The binder, a nanobody, covered a largely helical surface of a DUF503 domain-containing protein from Bacillales, where basic and hydrophobic side chains lay next to a proline-bearing loop. All structures and binding outcomes here were computed, not measured.

Target sequence: MIVYVEVEYQIPDAHSLKEKRAVLQRMITRTKQKFNVSIAEIDHQNVWQRTRLALAVVSSSKPSAEREINNALHFLQSNPAWEQLEVWRDYF

Starting nanobody: EVQLVESGGGLVQAGGSLRLSCAASGSRVSDYIVGWYRQAPGKQRVVVASIIDDDLIMYSNSVKGRFTISRDNAKNTVYLQMNSLKPEDTAVYYCWLMDRRANDYWGQGTQVTVSS

In silico complex, binder last:
Amino acid sequence: MIVYVEVEYQIPDAHSLKEKRAVLQRMITRTKQKFNVSIAEIDHQNVWQRTRLALAVVSSSKPSAEREINNALHFLQSNPAWEQLEVWRDYF
Amino acid sequence: EVQLVESGGGLVQAGGSLRLSCAASGSRVSDYIVGWYRQAPGKQRVVVASIIDDDLIMYSNSVKGRFTISRDNAKNTVYLQMNSLKPEDTAVYYCWLMDRRANDYWGQGTQVTVSS
């Protein structure tokens, strides 16, 4: 099965695409290093103060896949520079 | 067992400065994501500063440019230097660690009160 999440953040202190992308790329890289998840920006790529990330975990165990994705989301929330606007979850 | 003890809180006038300390035991702060959360009366606890790995330091918009988080691995201690304090900074400040599995560890908190 696949656990799939989209999460949207606002980045109020980003005053250029360069500033946004520096924060975003570092958080994505660290997420991939710490957790067994796929993660990428899927929307708002050219918007300074907004990003939408998709995360996915493939596993035969639904509880294990949900734990890994929740741990990754918890890590993303430890970044005080952005604010969560919404999260959407689905299963395949 | 991980234990965190905060110190350095108190009463200060607006525009003043405080330095919070968080002494850790039972683990090395170098092995964790470290940060400071605060909780104002009647509000949720929110993260204001984090050291995410050794080379990534992030701040909330409300404290950026005024607060500086640092870590002294030799003393196993995390600091928050708070400058240009405002009444809105009044809160209980919590030291926080996160391990590789995203488990949280908290101190008991230290009160910071900023009077106008």
């Amino acid at each position: 099965m696949i656990v799939y999440v989209e999460v949207e953040y606002q980045i109020p202190d980003a005053h250029s695409l360069k500033e946004k992308r520096a924060v975003l790329q570092r958080m994505i890289t660290r997420t991939k290093q710490k957790f067994n998840v796929s993660i990428a920006e899927i929307d708002h790529q050219n918007v300074w103060q907004r990003t939408r990330l998709a995360l996915a975990v493939v596993s035969s165990s639904k509880p294990s896949a949900e734990r890994e994705i929740n741990n990754a989301l918890h890590f993303l929330q430890s970044n005080p520079a952005w604010e969560q606007l919404e999260v959407w979850r689905d299963y395949f | 067992e991980v234990q965190l003890v905060e110190s350095g809180g108190g009463l200060v006038q607006a525009g003043g400065s405080l330095r919070l300390s968080c002494a850790a035991s039972g683990s090395r702060v170098s092995d964790y994501i470290v940060g400071w959360y605060r909780q104002a009366p009647g509000k949720q606890r929110v993260v204001v500063a984090s050291i995410i790995d050794d080379d990534l330091i992030m701040y909330s918009n409300s404290v950026k440019g005024r607060f500086t988080i640092s870590r002294d691995n030799a003393k196993n201690t995390v600091y928050l230097q708070m400058n240009s304090l405002k009444p809105e900074d009044t809160a209980v400040y919590y030291c926080w660690l996160m391990d590789r599995r995203a488990n949280d560890y908290w101190g008991q908190g230290t009160q910071v009160t900023v009077s106008s």

Residues are numbered sequentially along each chain, not by an antibody scheme. Every change was made in the binder, starting from the best design so far, the incumbent.

## Mutant 1: position 59

Changing Tyr59 to Asp in CDR2 was predicted to destabilize binding. Both side chains only grazed target Pro80 and Ala81, so the contacts did not explain the loss. The starting design remained the incumbent.

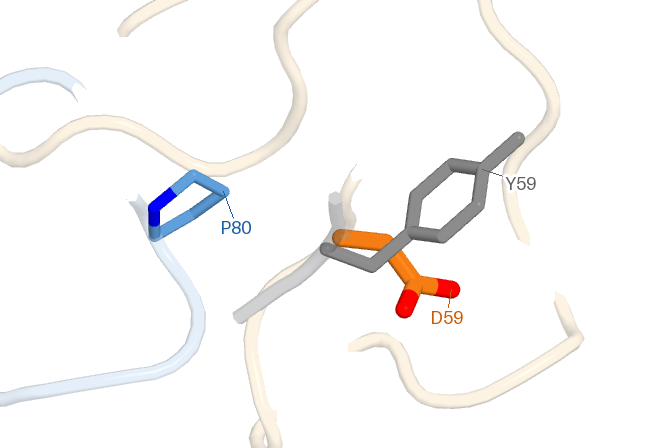
Tyr59 to Asp near target Pro80, with the old side chain gray, the new one orange and target residues blue. In every panel, a dashed line is a polar contact in that particular model; a bond that most other predictions lack is treated as absent in the text.

## Mutant 2: position 50

With Ser50 changed to Pro in CDR2, the modelled grip loosened drastically. The serine had hydrogen-bonded to the backbone of target Ser78, whereas the mutant could not be placed reliably. Proline restricts the backbone and lacks an amide hydrogen, so it may have distorted the strand supporting CDR2. Ser50 stayed.

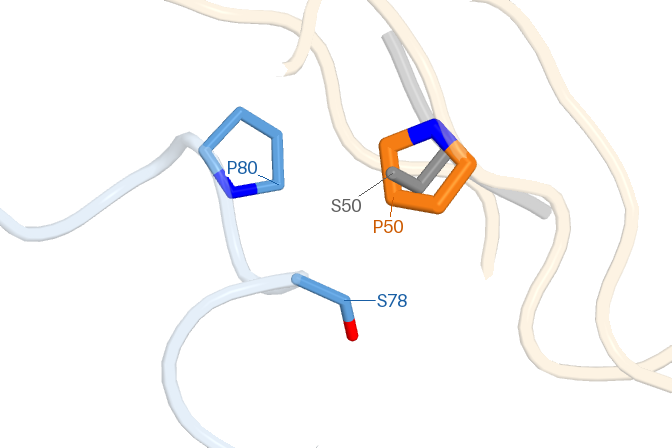
Ser50 to Pro, with target Ser78 and Pro80.

## Mutant 3: positions 28 and 100

Arg28 to Ile in CDR1 was tried with Arg100 to Ser in CDR3, and predicted binding held steady. Position 28 made no lasting contact in either form, and position 100 only brushed target Phe35. Binder Ala102 traded target His74 for Phe35. Neither arginine seemed to contribute much, and the incumbent stood.

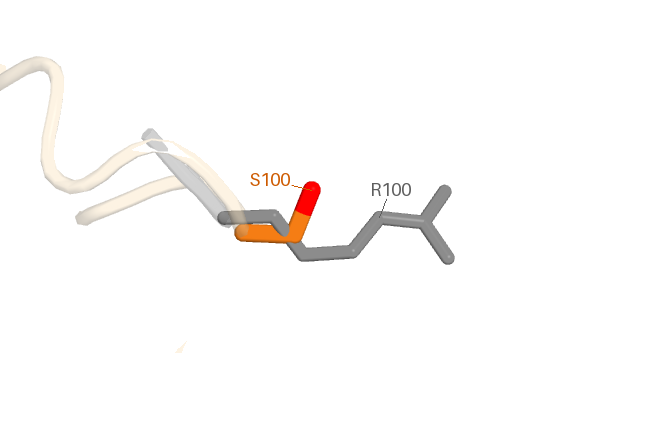
Arg100 to Ser, with no target residue close enough to draw.

## Mutant 4: positions 52 and 100

Ile52 to Trp in CDR2, with Arg100 to Phe, gave what was probably a better binder in the model. The isoleucine had rested on target Met27 and Phe75; the indole also reached Arg26 and Arg30, whose long, cationic side chains suit an aromatic face. Phe100 merely skimmed target Lys34.

Binder Asp54 gained salt bridges to both arginines, while the hydrogen bonds from Ser50 to target Ser78 and from Asp55 to target Arg26 disappeared. The contacts pointed toward Trp52, but neither change was tested alone. Both were carried forward.

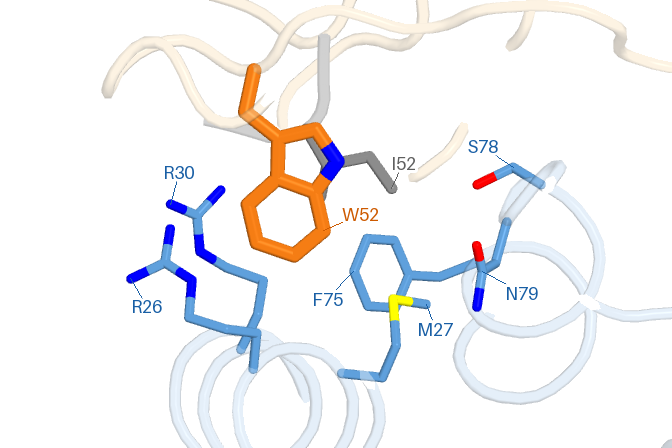
Ile52 to Trp among target Arg26, Met27, Arg30 and Phe75.

## Mutant 5: position 56

Leu56 to Trp in CDR2 amounted to a predicted upgrade in binding. Both residues lay against target Arg26, so the gain presumably came from a better fit to the same partner, with a broad ring offering more surface and a possible cation–π interaction. This became the incumbent.

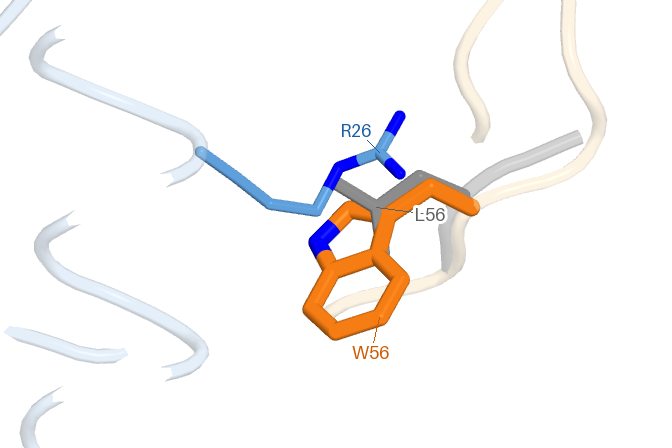
Leu56 to Trp beside target Arg26.

## Mutant 6: positions 58 and 96

Met58 to Ala in CDR2 and Trp96 to Ser in CDR3 were together predicted to enhance affinity. Ala58 kept the methionine's contact with target Pro80 but gave up Asn79, and Ser96 lost the tryptophan's contact with target Ser78.

Meanwhile, binder Phe100 settled against target Arg30, Lys34 and Phe35, although Asp99 lost a backbone hydrogen bond to Lys34. Removing bulk may have let CDR3 seat better, but the credit could not be divided. Both changes were kept.

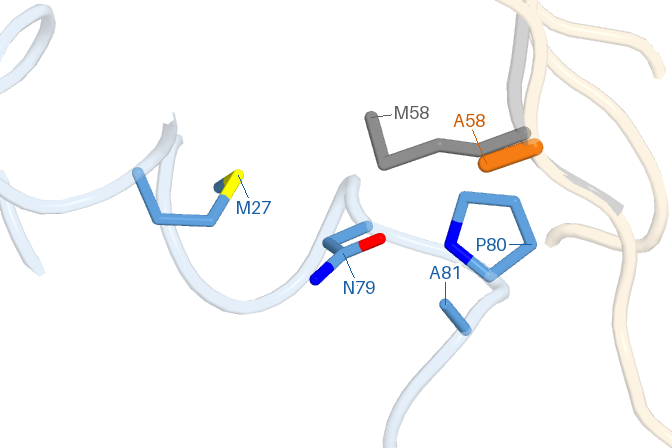
Met58 to Ala, with target Met27, Asn79, Pro80 and Ala81.

## Mutant 7: positions 33 and 54

Ile33 to Thr in CDR1, with Asp54 to His in CDR2, was strongly destabilizing for modelled binding. Thr33 lost the isoleucine's contact with target Phe75, and His54 exchanged a salt bridge to target Arg26 for a glancing touch on Arg30. Binder Trp52 slid off both arginines toward target Asn79, suggesting a wider rearrangement. The incumbent stood.

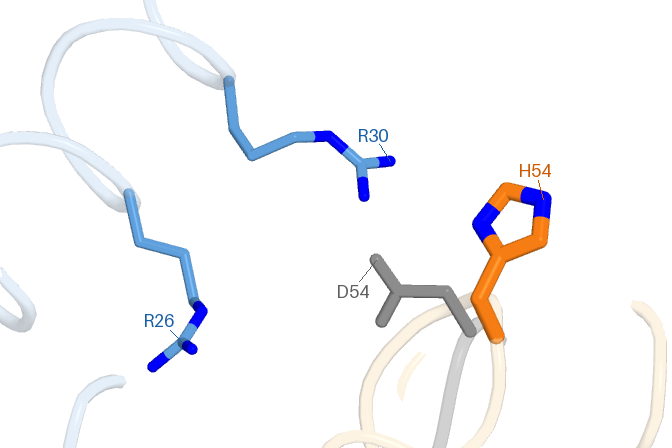
Asp54 to His near target Arg26 and Arg30.

## Mutant 8: position 102

Changing Ala102 to Gly in CDR3 left the predicted grip much as it was. The alanine had leaned on target His74, while glycine only grazed Asn71. The methyl group apparently added little, and the change was not adopted.

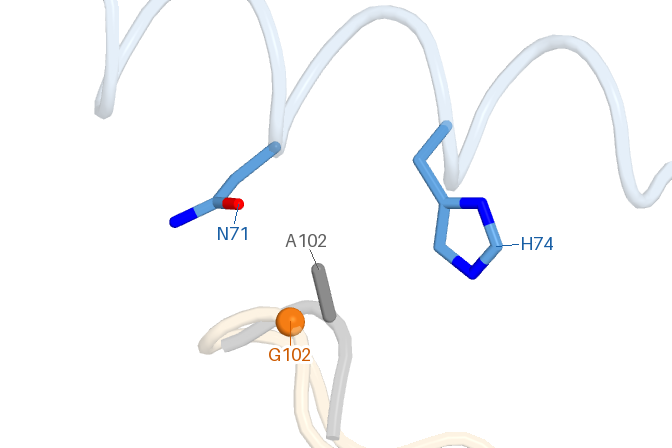
Ala102 to Gly, with target Asn71 and His74.

## Mutant 9: positions 33 and 53

With Ile33 to Pro and Asp53 to Ser in CDR2, computed binding dropped sharply. Pro33 no longer met target Phe75, and neutral Ser53 could not maintain the salt bridge to target Arg30. Binder Trp52 also left target Arg26, Met27 and Arg30. Either change could have unseated it, and neither was kept.

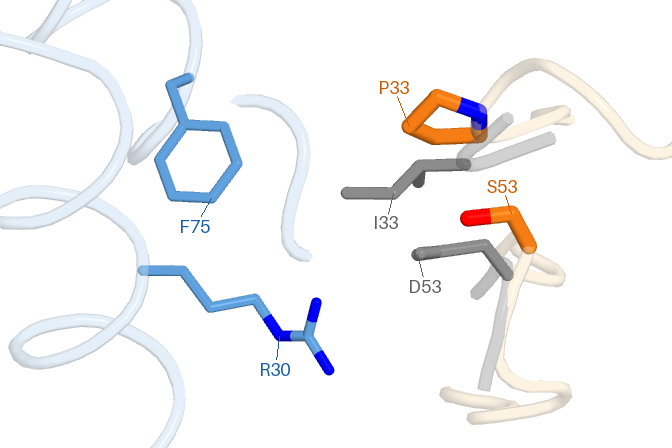
Ile33 to Pro and Asp53 to Ser, with target Arg30 and Phe75.

## Mutant 10: positions 33 and 52

Ile33 to Val, with Trp52 back to Ile, probably made a much worse binder, by the model's account. Val33 only brushed target Phe75 and Ser78. Ile52 held Phe75 and reached Asn79, but abandoned Arg26, Met27 and Arg30, and binder Asp54 lost its salt bridge. The smaller pair seemed unable to span this patch, so the incumbent stayed.

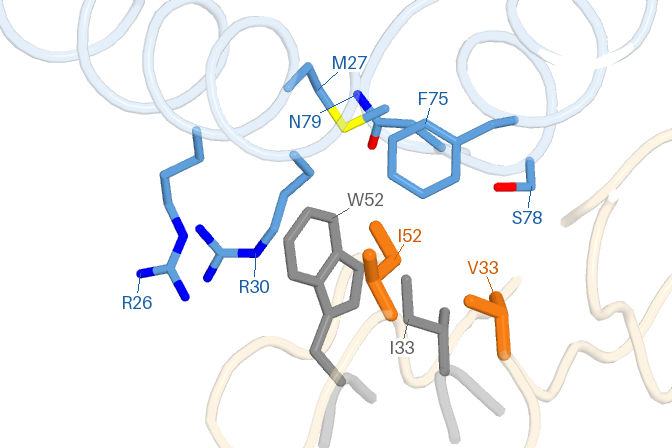
Trp52 to Ile and Ile33 to Val, with target Arg26, Met27, Arg30 and Phe75.

## Mutant 11: positions 59 and 104

Tyr59 to Ser, with Asp104 to Gly in CDR3, came out neutral for predicted binding. Ser59 skimmed target Pro80 and Ala81 as tyrosine had. Gly104 gave up both the hydrogen bond and the close contact with target His74, suggesting that these were dispensable. The incumbent was unchanged.

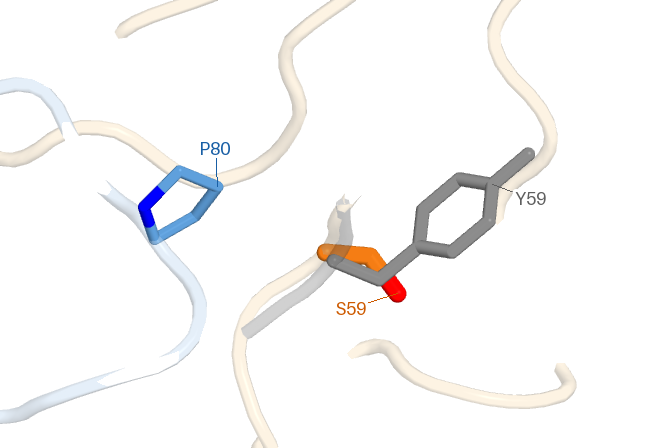
Tyr59 to Ser near target Pro80.

## Mutant 12: positions 54 and 100

Asp54 to Phe and Phe100 to Trp were together predicted to reduce affinity greatly. Phe54 lay against target Arg30, but the salt bridge to Arg26 was gone. Where Phe100 had nestled among target Arg30, Lys34, Phe35 and Phe75, Trp100 only grazed Lys34 and Phe35. Binder Trp52 again left the arginines. Lost charge, excess bulk or both could have been responsible, and the pair was dropped.

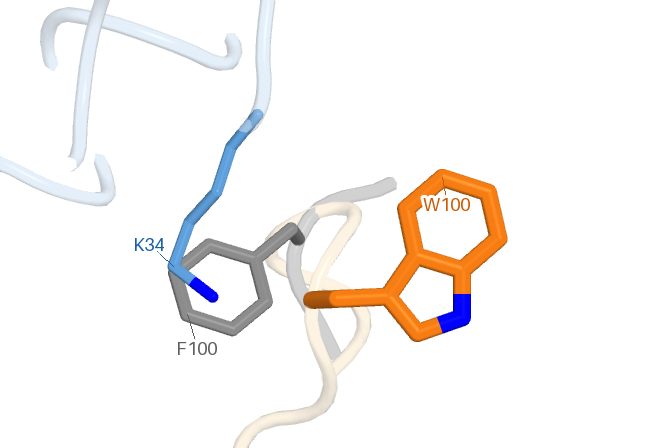
Phe100 to Trp near target Lys34, with the old binder laid onto the new pose.

## Mutant 13: position 58

Ala58 to Val was neutral for computed binding. Valine kept the contact with target Pro80 and added Ala81, so there seemed to be room for a small branched side chain but little to gain. Ala58 stayed.

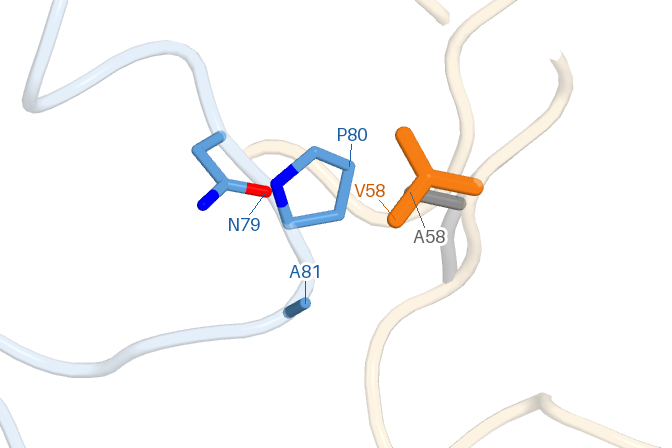
Ala58 to Val, with target Asn79, Pro80 and Ala81.

## Mutant 14: position 33

With Ile33 to Thr alone, the predicted grip loosened. The threonine lost target Phe75 and only brushed Ser78, and binder Trp52 moved from target Arg26 and Arg30 toward Asn79. Binder Ser50 regained its hydrogen bond to target Ser78, which did not compensate.

I inferred that isoleucine's hydrophobic reach helped hold Trp52 in place. The loss was milder than in mutant 7, implying that Asp54 to His had added a cost there. Ile33 stayed.

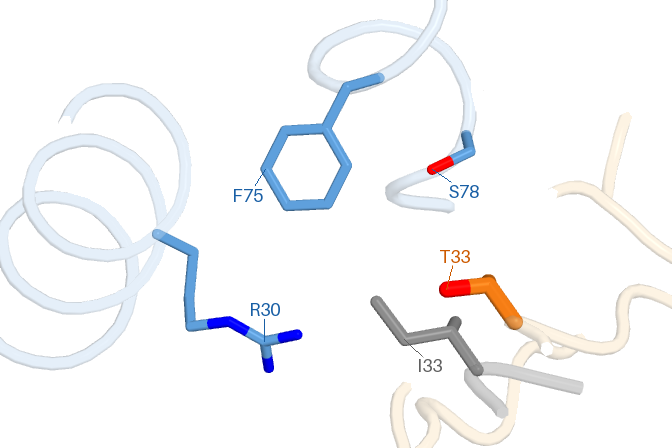
Ile33 to Thr, with target Arg30, Phe75 and Ser78.

## Mutant 15: positions 58 and 101

Ala58 to Asp was tried with Arg101 to Tyr in CDR3, and modelled binding fell steeply. Asp58 still touched target Pro80, placing a charge against a nonpolar ring. Tyr101 replaced the salt bridge to target Glu68 with a hydrogen bond, bonded to the backbone of Lys34 and rested on Phe35. Either the new charge or the lost ion pair may have outweighed those additions. The incumbent stood.

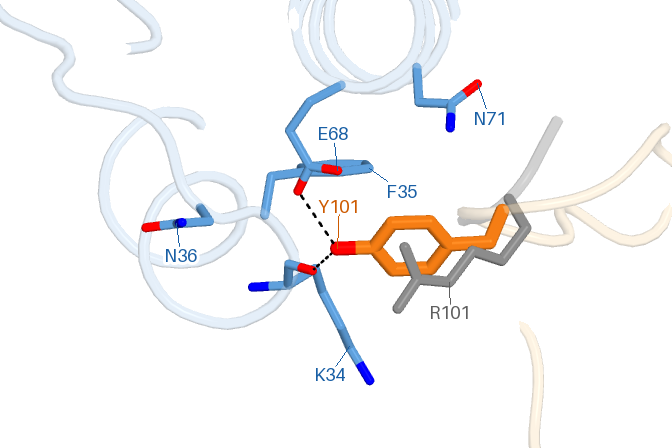
Arg101 to Tyr, with target Lys34, Phe35 and Glu68.

## Mutant 16: positions 33 and 59

Ile33 to Val with Tyr59 to Arg probably gave a far weaker binder in the model. Val33 lost target Phe75, while Arg59 only grazed target Pro80 and Ala81, as before. Binder Phe100 shifted from target Arg30 toward His74 and Ser78. This fitted the earlier losses at position 33, though a charge at 59 may also have hurt. Neither change was kept.

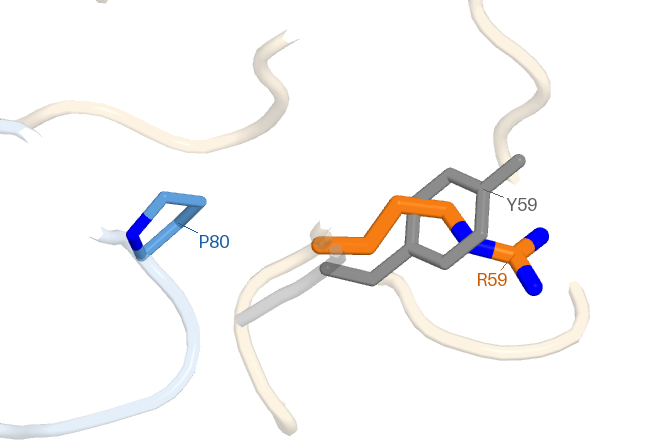
Tyr59 to Arg near target Pro80.

## What the target favored

The best design was mutant 6, carrying Ile52 to Trp, Leu56 to Trp, Met58 to Ala, Trp96 to Ser and Arg100 to Phe. It was predicted to bind far better than the starting nanobody, with a confidently modelled interface.

Final sequence: EVQLVESGGGLVQAGGSLRLSCAASGSRVSDYIVGWYRQAPGKQRVVVASIWDDDWIAYSNSVKGRFTISRDNAKNTVYLQMNSLKPEDTAVYYCSLMDFRANDYWGQGTQVTVSS

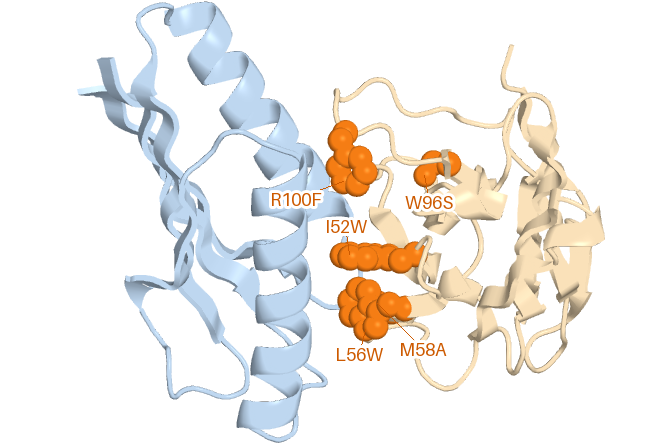
The final complex, with the target pale blue, the binder pale orange and side chains that differ from the start as orange spheres.

The predictions favored aromatic cover for the target's mixed basic and hydrophobic patch: binder Trp52 across Arg26, Met27, Arg30 and Phe75, Trp56 on Arg26, and Phe100 among Arg30, Lys34, Phe35 and Phe75. They also favored isoleucine at binder position 33, against target Phe75; every mutant that replaced it fared worse.

Around this core, the better models paired binder Asp53 with target Arg30, Asp54 with Arg26, and Arg101 with Glu68, although those binder residues were only ever changed alongside others. Small, nonpolar residues suited binder position 58 beside target Pro80, while positions 28, 102 and 104 appeared tolerant.

The predictions argued against proline at binder position 50, aspartate at 59, shrinking 33 or 52, and giving up those salt bridges, even for new contacts.